Designing a nanobody against succinate dehydrogenase

The target is a Rhodobacterales protein annotated as succinate dehydrogenase, and the sequence used may be just one domain. The site is a largely nonpolar surface formed by helices and a neighboring loop.

Target sequence: MRLAVVLLAITSLLGCTTAQKDEFARNAAKSATSKVLVERYPGLPLEPAVNCVIDNANSTQILALATDSVTGPTESTVQIVSGILQKPETVQCLGVAAGQLLLGSRI

Starting nanobody (VHH): EVQLVESGGGLVQPGGSLRLSCAASGFSISVLHVGWFRQAPGQEREFVALITRSGSSTDYEDSAKGRFTISRDNAKNTVYLQMNSLKPEDTGVYFCAAGLSLDIRNGGGAYWGQGTQVTVSS

In silico complex, binder last:
């Protein structure tokens, strides 16, 4: 009984859902992304632009960006963000967000 | 998807004027730098003019300076090229190009329209 309870407790601590891990990684990745956008893509609406990059990143890219948020942006960080920005989906996301801001921000 | 459509081309006599339009659909062009390029048959596309996303800066190839004006109207989701004092050497297909980076100046990372024909002949 006690061993089964201990095993259950250990599995509960190790059993964070994929959605929970994705949320933590996405939030951590926003800091690195924001710094790249301010430095390399000035004039974009920053908060929507960060969200568009993160929403169009795969899980590997999110993890890499989250790791870079601890150390600060590097050229690798810039390459990841720039690659995501070249995706048609990301550009479309940015254009929609910017259009909504111009029309009075009824988001 | 990002779609750009050029219009306003045509046949014009030397010294005449045309206004080209580059209209975006499905998104706001306000996030993109926009440029115009021209291509004569059998030639590579050549840079003509560029406007930054904010509209604060423009750049022109040497022969266009003083004759052409690039502008943007975010309310109409459109970028214009006003071409005055047209010369036969201005003849070609004019393309708009848009992108997030100024690399579009060299064609890098750009979304392209289909082109509009401009013919300047006597």
């Amino acid at each position: 009984m006690r061993l089964a309870v201990v095993l259950l407790a250990i599995t509960s601590l190790l059993g964070c859902t994929t959605a929970q891990k994705d949320e933590f990684a996405r939030n951590a990745a926003k800091s690195a992304t924001s710094k790249v956008l301010v430095e390399r893509y000035p004039g974009l609406p920053l908060e929507p632009a960060v969200n568009c990059v993160i929403d169009n990143a795969n899980s590997t890219q999110i993890l890499a960006l989250a790791t870079d948020s601890v150390t600060g942006p590097t050229e690798s960080t810039v390459q990841i963000v720039s690659g995501i920005l070249q995706k048609p989906e990301t550009v479309q996301c940015l254009g929609v967000a910017a259009g909504q801001l111009l029309l009075g921000s009824r988001i | 998807e990002v779609q750009l459509v050029e219009s306003g081309g045509g046949l014009v006599q030397p010294g005449g004027s045309l206004r080209l339009s580059c209209a975006a659909s499905g998104f706001s062009i306000s996030v993109l730098h926009v440029g115009w390029f021209r291509q004569a048959p059998g030639q590579e596309r050549e840079f003509v003019a560029l406007i930054t996303r904010s509209g604060s800066s423009t750049d022109y190839e040497d022969s266009a300076k003083g004759r052409f004006t690039i502008s943007r109207d975010n309310a109409k989701n459109t970028v214009y090229l006003q071409m005055n004092s047209l010369k036969p050497e201005d003849t070609g297909v004019y393309f708009c190009a848009a992108g997030l980076s100024l690399d579009i100046r060299n064609g890098g990372g750009a979304y392209w329209g289909q082109g509009t024909q401009v013919t300047v002949s006597s």

Every structure here is predicted, and every outcome is inferred from those predictions rather than measured. Numbering is sequential along each chain and follows no antibody scheme.

At the start, the binder's CDR1 lies along a target helix. F27 touches target G95, while S28 forms a backbone-to-backbone hydrogen bond with G95 and contacts target A98. In CDR2, R53 reaches the target loop, and in CDR3, L100 meets target Y41, L85 and L94. Each candidate is made from, and compared with, the best design so far, called the parent.

Problem: What follows from G26->R in CDR1 and Y111->G in CDR3?

Solution: Predicted affinity falls, and the parent stays. G26 only grazes target Q92 and V96 in the parent, while Y111 rests against target V91. The candidate cannot be placed reliably, so its contacts are unknown. Losing the aromatic ring may cost packing and loosen CDR3, but neither mutation is tested alone.

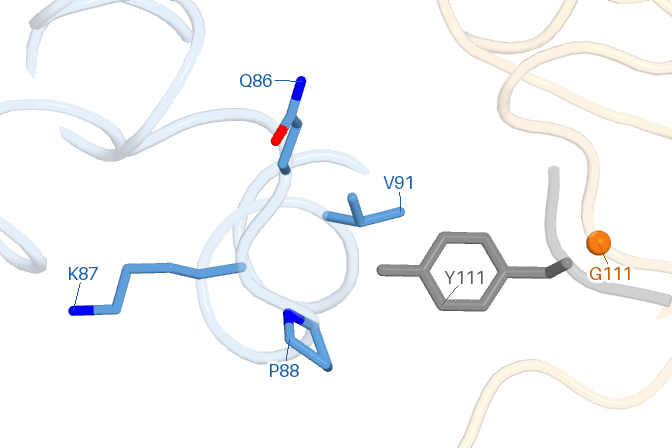
Y111->G is shown near target P88 and V91, with the old side chain gray, the new residue orange and target residues blue. Here and below, any dashes link polar atoms that lie close in one sampled model; only those that persist from model to model count as bonds in the text.

Problem: How does the design fare with V31->F in CDR1 and G109->Y in CDR3?

Solution: The pair is predicted to be beneficial, and both mutations carry forward. Where V31 touches target L44 and L94, F31 meets P45 and A98, nonpolar partners that plausibly suit a flat ring. Neither G109 nor Y109 makes a steady target contact here. Elsewhere, F27 gains target V96, V2 shifts from target V91 to Q92, and binder L102 replaces L100 against target Y41. E1 loses a backbone hydrogen bond to target Q92.

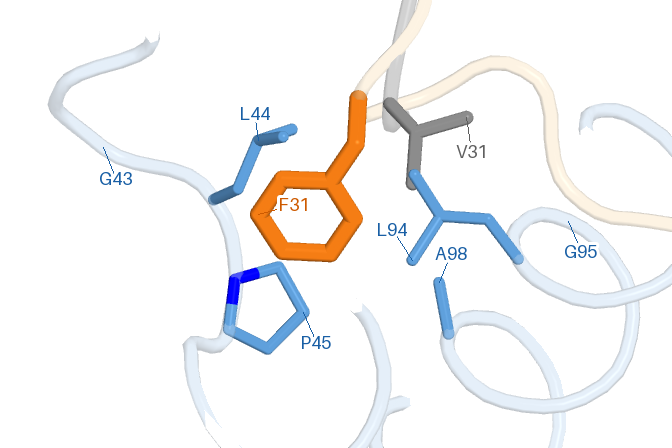
V31->F is shown with target L44, P45, L94 and A98.

Problem: What is the effect of S30->R in CDR1 with S101->L in CDR3?

Solution: Predicted affinity rises, making this candidate the parent. Both serines scarcely reach the target. R30 now lies against target L102, probably using its long aliphatic stem, and L101 contacts target Y41, S82, L85 and Q86. Binder L100 also gains target T90 and V91. The added packing appears to outweigh two losses: the R53 hydrogen bond to the backbone of target P42, and the contact of binder L102 with target Y41.

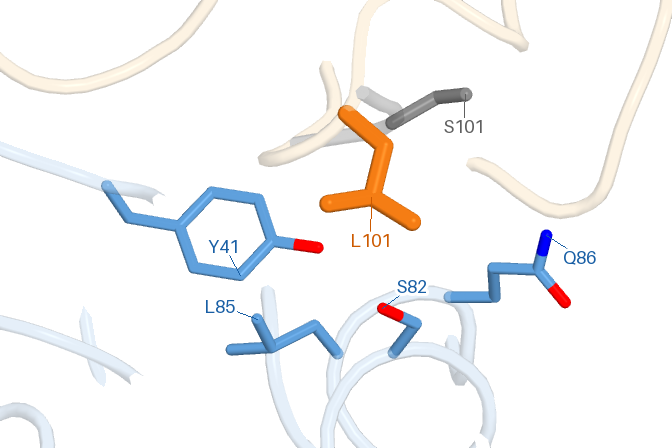
S101->L is shown with target Y41, S82, L85 and Q86.

Problem: CDR3 receives D103->S and Y111->R. What happens?

Solution: The pair is predicted to be strongly deleterious and is dropped. In the parent, D103 hydrogen-bonds to target Q86, and Y111 now leans on target Q92. No dependable arrangement emerges for the candidate. Serine may be too short to keep that bond, and flexible arginine may replace a rigid ring poorly.

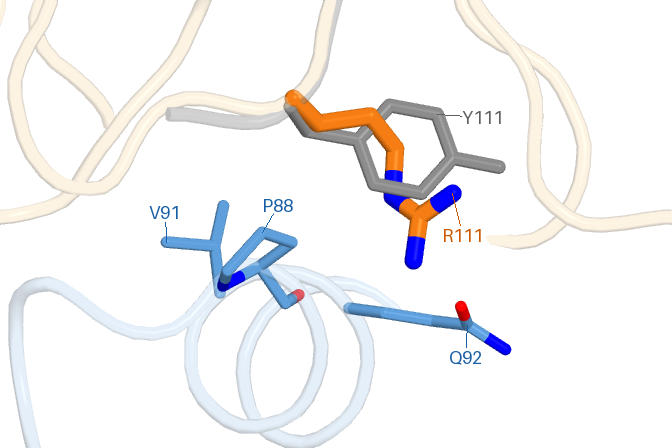
Y111->R is overlaid on the parent's pose near target P88, V91 and Q92.

Problem: What comes of F27->H in CDR1 together with Y111->A in CDR3?

Solution: Predicted affinity falls sharply, so the parent stands. Its F27 covers target G95 and V96, and its Y111 touches target Q92. The candidate's placement is uncertain. Glycine leaves a helix surface exposed for a nonpolar ring, which polar histidine may cover less well, while alanine removes most of the reach at position 111.

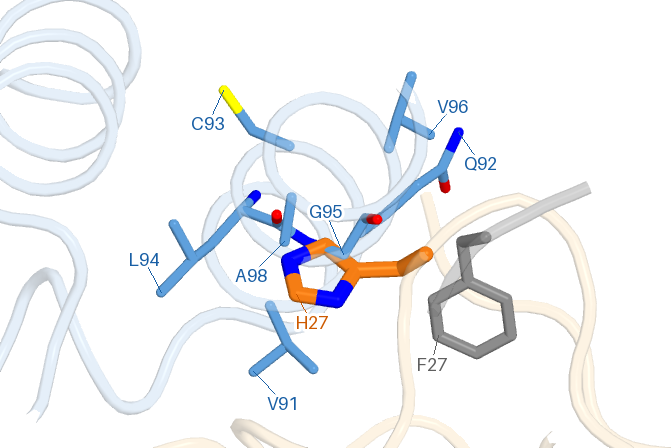
F27->H is overlaid on the parent's pose beside target G95 and V96.

Problem: How do S28->W and F31->D, both in CDR1, affect the design?

Solution: They are predicted to be highly deleterious, and neither is kept. The parent's S28 sits close to the helix, bonded to target G95, and F31 contacts target L44, P45 and A98. The new contacts cannot be trusted, but tryptophan could crowd the helix, and aspartate would bring a charge to a nonpolar patch.

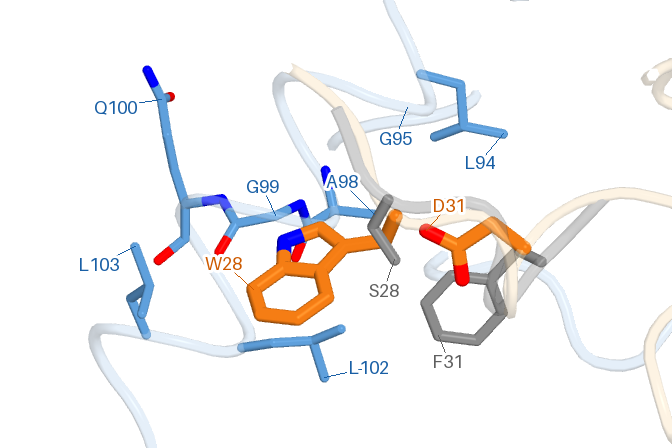
F31->D and S28->W are overlaid on the parent's pose near target L94, G95, A98 and G99.

Problem: A candidate carries F31->L in CDR1 and Y111->P in CDR3. How does it compare?

Solution: Predicted affinity falls far below that of the parent, which is retained. L31 keeps target P45 and A98 but trades L44 for L94. P111 loses the tyrosine's contact with target Q92 and finds no steady replacement. These modest changes hardly explain so large a fall, although proline may also distort the CDR3 backbone.

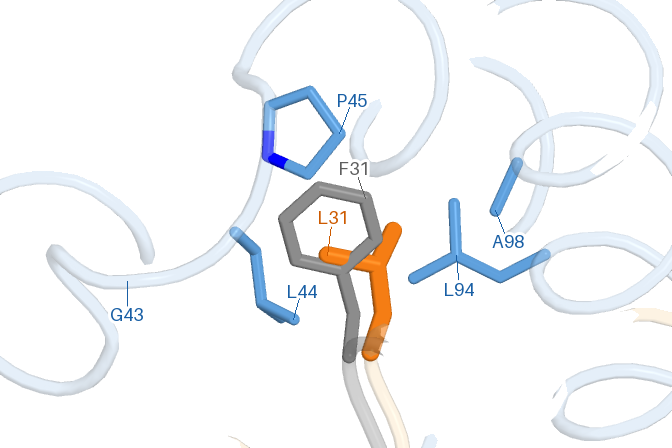
F31->L is shown among target L44, P45, L94 and A98.

Problem: What do D103->E and Y109->N do in CDR3?

Solution: A steep fall in predicted affinity rules them out. In the parent, both positions meet target Q86, D103 with a hydrogen bond and Y109 through packing. The candidate has no reliable bound model. Glutamate keeps the charge but may misalign the bond with its extra length, and asparagine offers less surface than tyrosine.

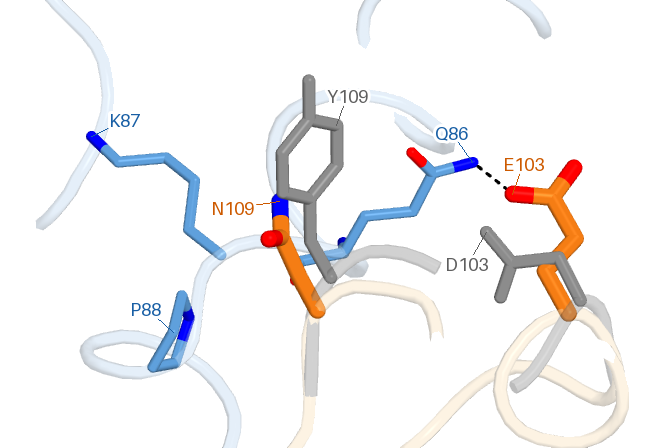
Y109->N and D103->E are shown with target Q86, K87 and P88.

Problem: What results from the adjacent CDR1 mutations G26->R and F27->N?

Solution: The combination is predicted to be severely deleterious, leaving the parent unchanged. There, G26 only brushes target V96, whereas F27 lies across G95 and V96. The candidate's position is unresolved. As with histidine, a polar residue at 27 may suit this surface poorly, though the arginine's share cannot be separated.

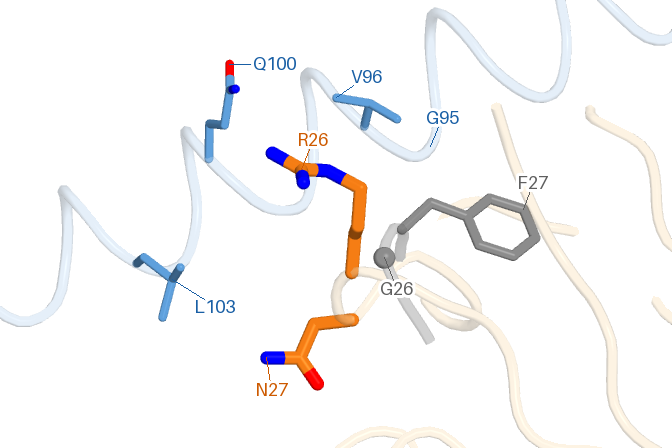
F27->N and G26->R are overlaid on the parent's pose near target G95 and V96.

Problem: How does the design respond to F31->Y in CDR1 and L100->F in CDR3?

Solution: Predicted affinity falls greatly, and both are discarded. The parent's L100 nestles among target L85, T90, V91 and L94, while F31 faces target L44, P45 and A98. With no trustworthy placement, the reasons are tentative: a rigid ring may not fit leucine's space, and tyrosine's hydroxyl may lack a partner.

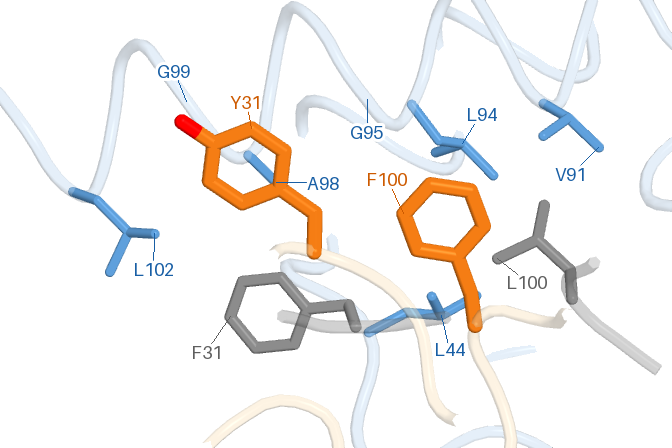
L100->F and F31->Y are shown with target L44, V91, L94 and A98.

Problem: What is expected of L32->G in CDR1 with L100->N in CDR3?

Solution: This pair is predicted to be strongly deleterious and is set aside. Both leucines contact target V91 in the parent, and L100 also meets L85, T90 and L94. How the candidate docks is unclear. Removing one side chain and making the other polar probably strips hydrophobic packing from the middle of the interface.

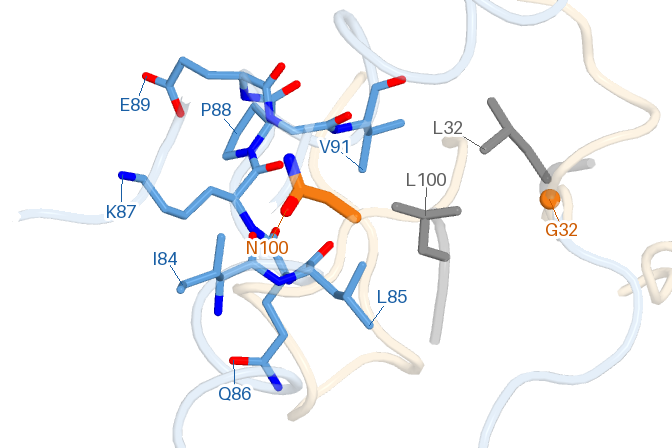
L100->N and L32->G are overlaid on the parent's pose near target L85, T90 and V91.

Problem: CDR1 takes S28->N and R30->S. What is the outcome?

Solution: The parent stays, because predicted affinity falls a long way. Its S28 lies against target A98 and its R30 against target L102, while the candidate's contacts are uncertain. Returning to serine at 30 probably gives up the latter contact. The hydrogen bond from position 28 uses the backbone, so asparagine need not break it.

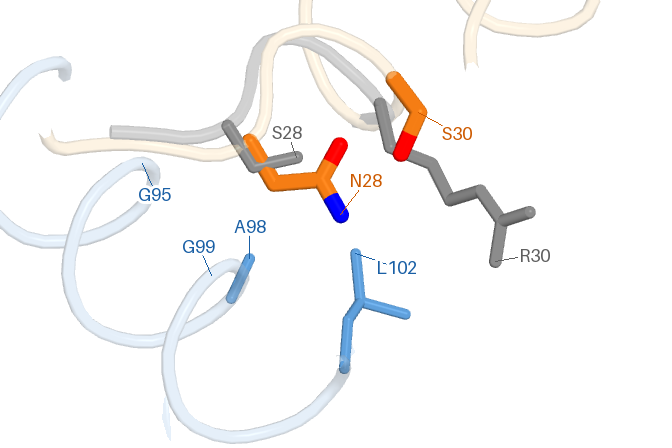
S28->N and R30->S are overlaid on the parent's pose beside target G95, A98 and L102.

Problem: What happens when F31->L in CDR1 is paired with Y111->W in CDR3?

Solution: The mutations are predicted to be very deleterious and are not adopted. No convincing complex shows what replaces F31 against target L44, P45 and A98, or Y111 against target Q92. Both candidates with L31 fare badly, suggesting a preference for phenylalanine, but both also replace Y111, which could equally be responsible.

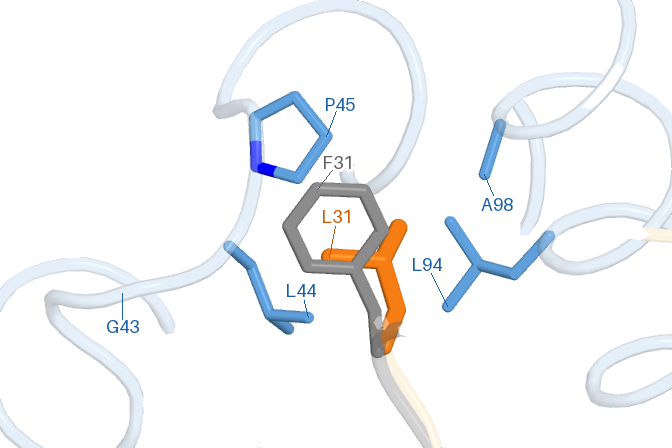
F31->L is shown near target G43, L44, P45 and A98.

Problem: How do G26->R and V34->M, both in CDR1, change the prediction?

Solution: Together they are predicted to be beneficial, and the candidate becomes the parent. R26 only skims target V96, as glycine does, and neither V34 nor M34 steadily touches the target, so their own contacts do not explain the gain. Y111, however, adds target P88 and V91, suggesting an indirect adjustment of the loops. Since R26 is tolerated here, its earlier failures may owe more to Y111->G and F27->N.

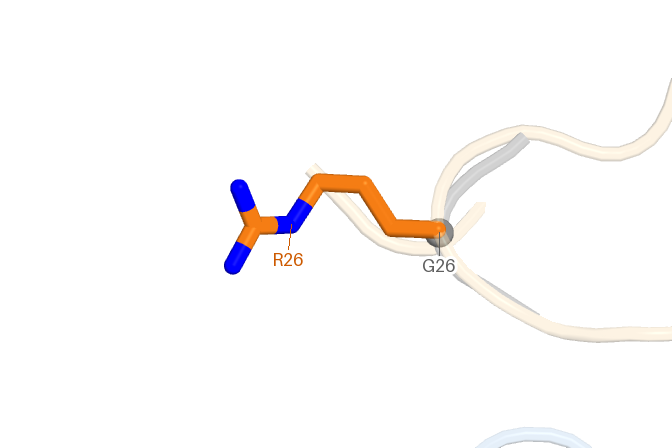
G26->R is shown with no target residue close enough to be drawn.

Problem: What follows from S28->Q in CDR1 and L101->W in CDR3?

Solution: Predicted affinity falls steeply, and the parent is kept. Q28 preserves the backbone bond to target G95 and the contact with A98, adding G99 and L102. But W101 only grazes target Y41 and Q86, where leucine fits against Y41, S82, L85 and Q86. D103 also loses its hold on target Q86, and F31 loses target L44. Tryptophan may be too bulky to seat here.

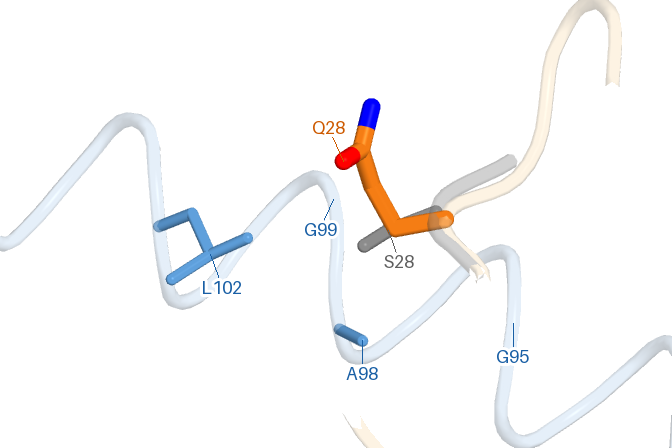
S28->Q is shown with target G95, A98, G99 and L102.

Problem: How does a candidate with R30->W in CDR1 and L101->Y in CDR3 fare?

Solution: The pair is predicted to be highly deleterious and is not carried forward. W30 keeps target L102 and adds P45 and A98. Y101 hydrogen-bonds to target Y41 and S82 but gives up L85. Although F31 and A110 gain contacts, L100 loses target T90 and L94, and R53 loses target L44. The larger rings may displace the leucine packing, a cost the new hydrogen bonds apparently do not repay.

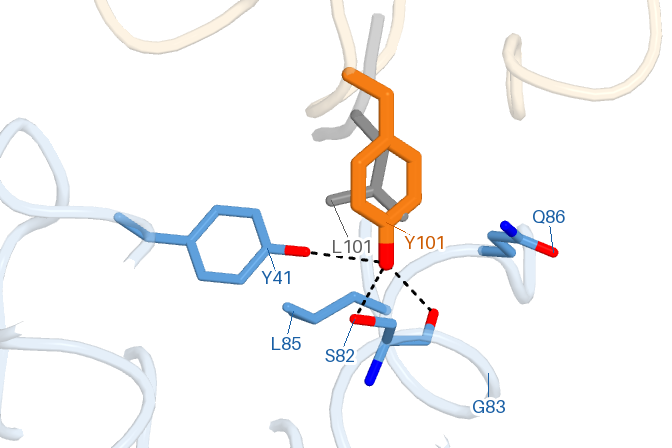
L101->Y is shown with target Y41, S82, L85 and Q86.

The best design overall has this sequence: EVQLVESGGGLVQPGGSLRLSCAASRFSIRFLHMGWFRQAPGQEREFVALITRSGSSTDYEDSAKGRFTISRDNAKNTVYLQMNSLKPEDTGVYFCAAGLLLDIRNGGYAYWGQGTQVTVSS

It combines G26->R, S30->R, V31->F, V34->M, S101->L and G109->Y. Its predicted affinity is far above that of the start, and its interface is modelled with confidence.

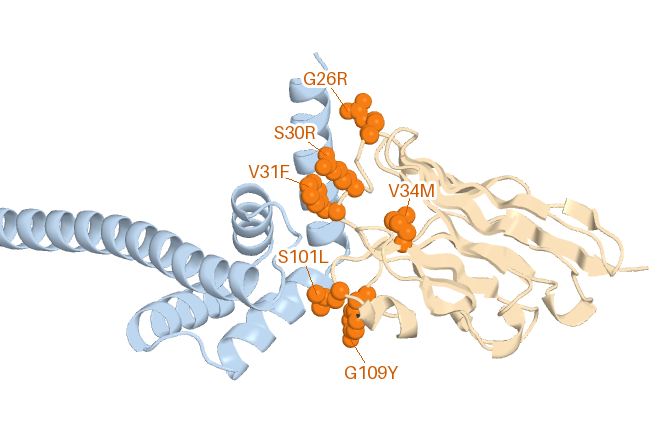
The final complex is shown with the target pale blue, the binder pale orange and the side chains that differ from the start as orange spheres.

Against this target, the predictions favor closely fitted nonpolar side chains, although paired mutations leave each position's contribution an inference. In CDR1, they favor F27 over target G95 and V96, and F31 against target L44, P45 and A98. Alongside these, a small S28 bonds through its backbone to target G95, a long R30 reaches target L102, and L32 covers target V91. R26 and M34 are favored together, apparently indirectly.

In CDR3, the predictions favor leucine at 100, among target L85, T90, V91 and L94, and at 101, between target Y41 and the helix. D103 supplies a hydrogen bond to target Q86, with Y109 packed beside it, and Y111 spans target P88, V91 and Q92. The predictions argue against polar replacements at binder positions 27, 31 and 100, aromatic bulk at 100 and 101, larger residues at 28, and replacing D103 or Y111. Extra contacts are not favored when they come at the expense of this packing.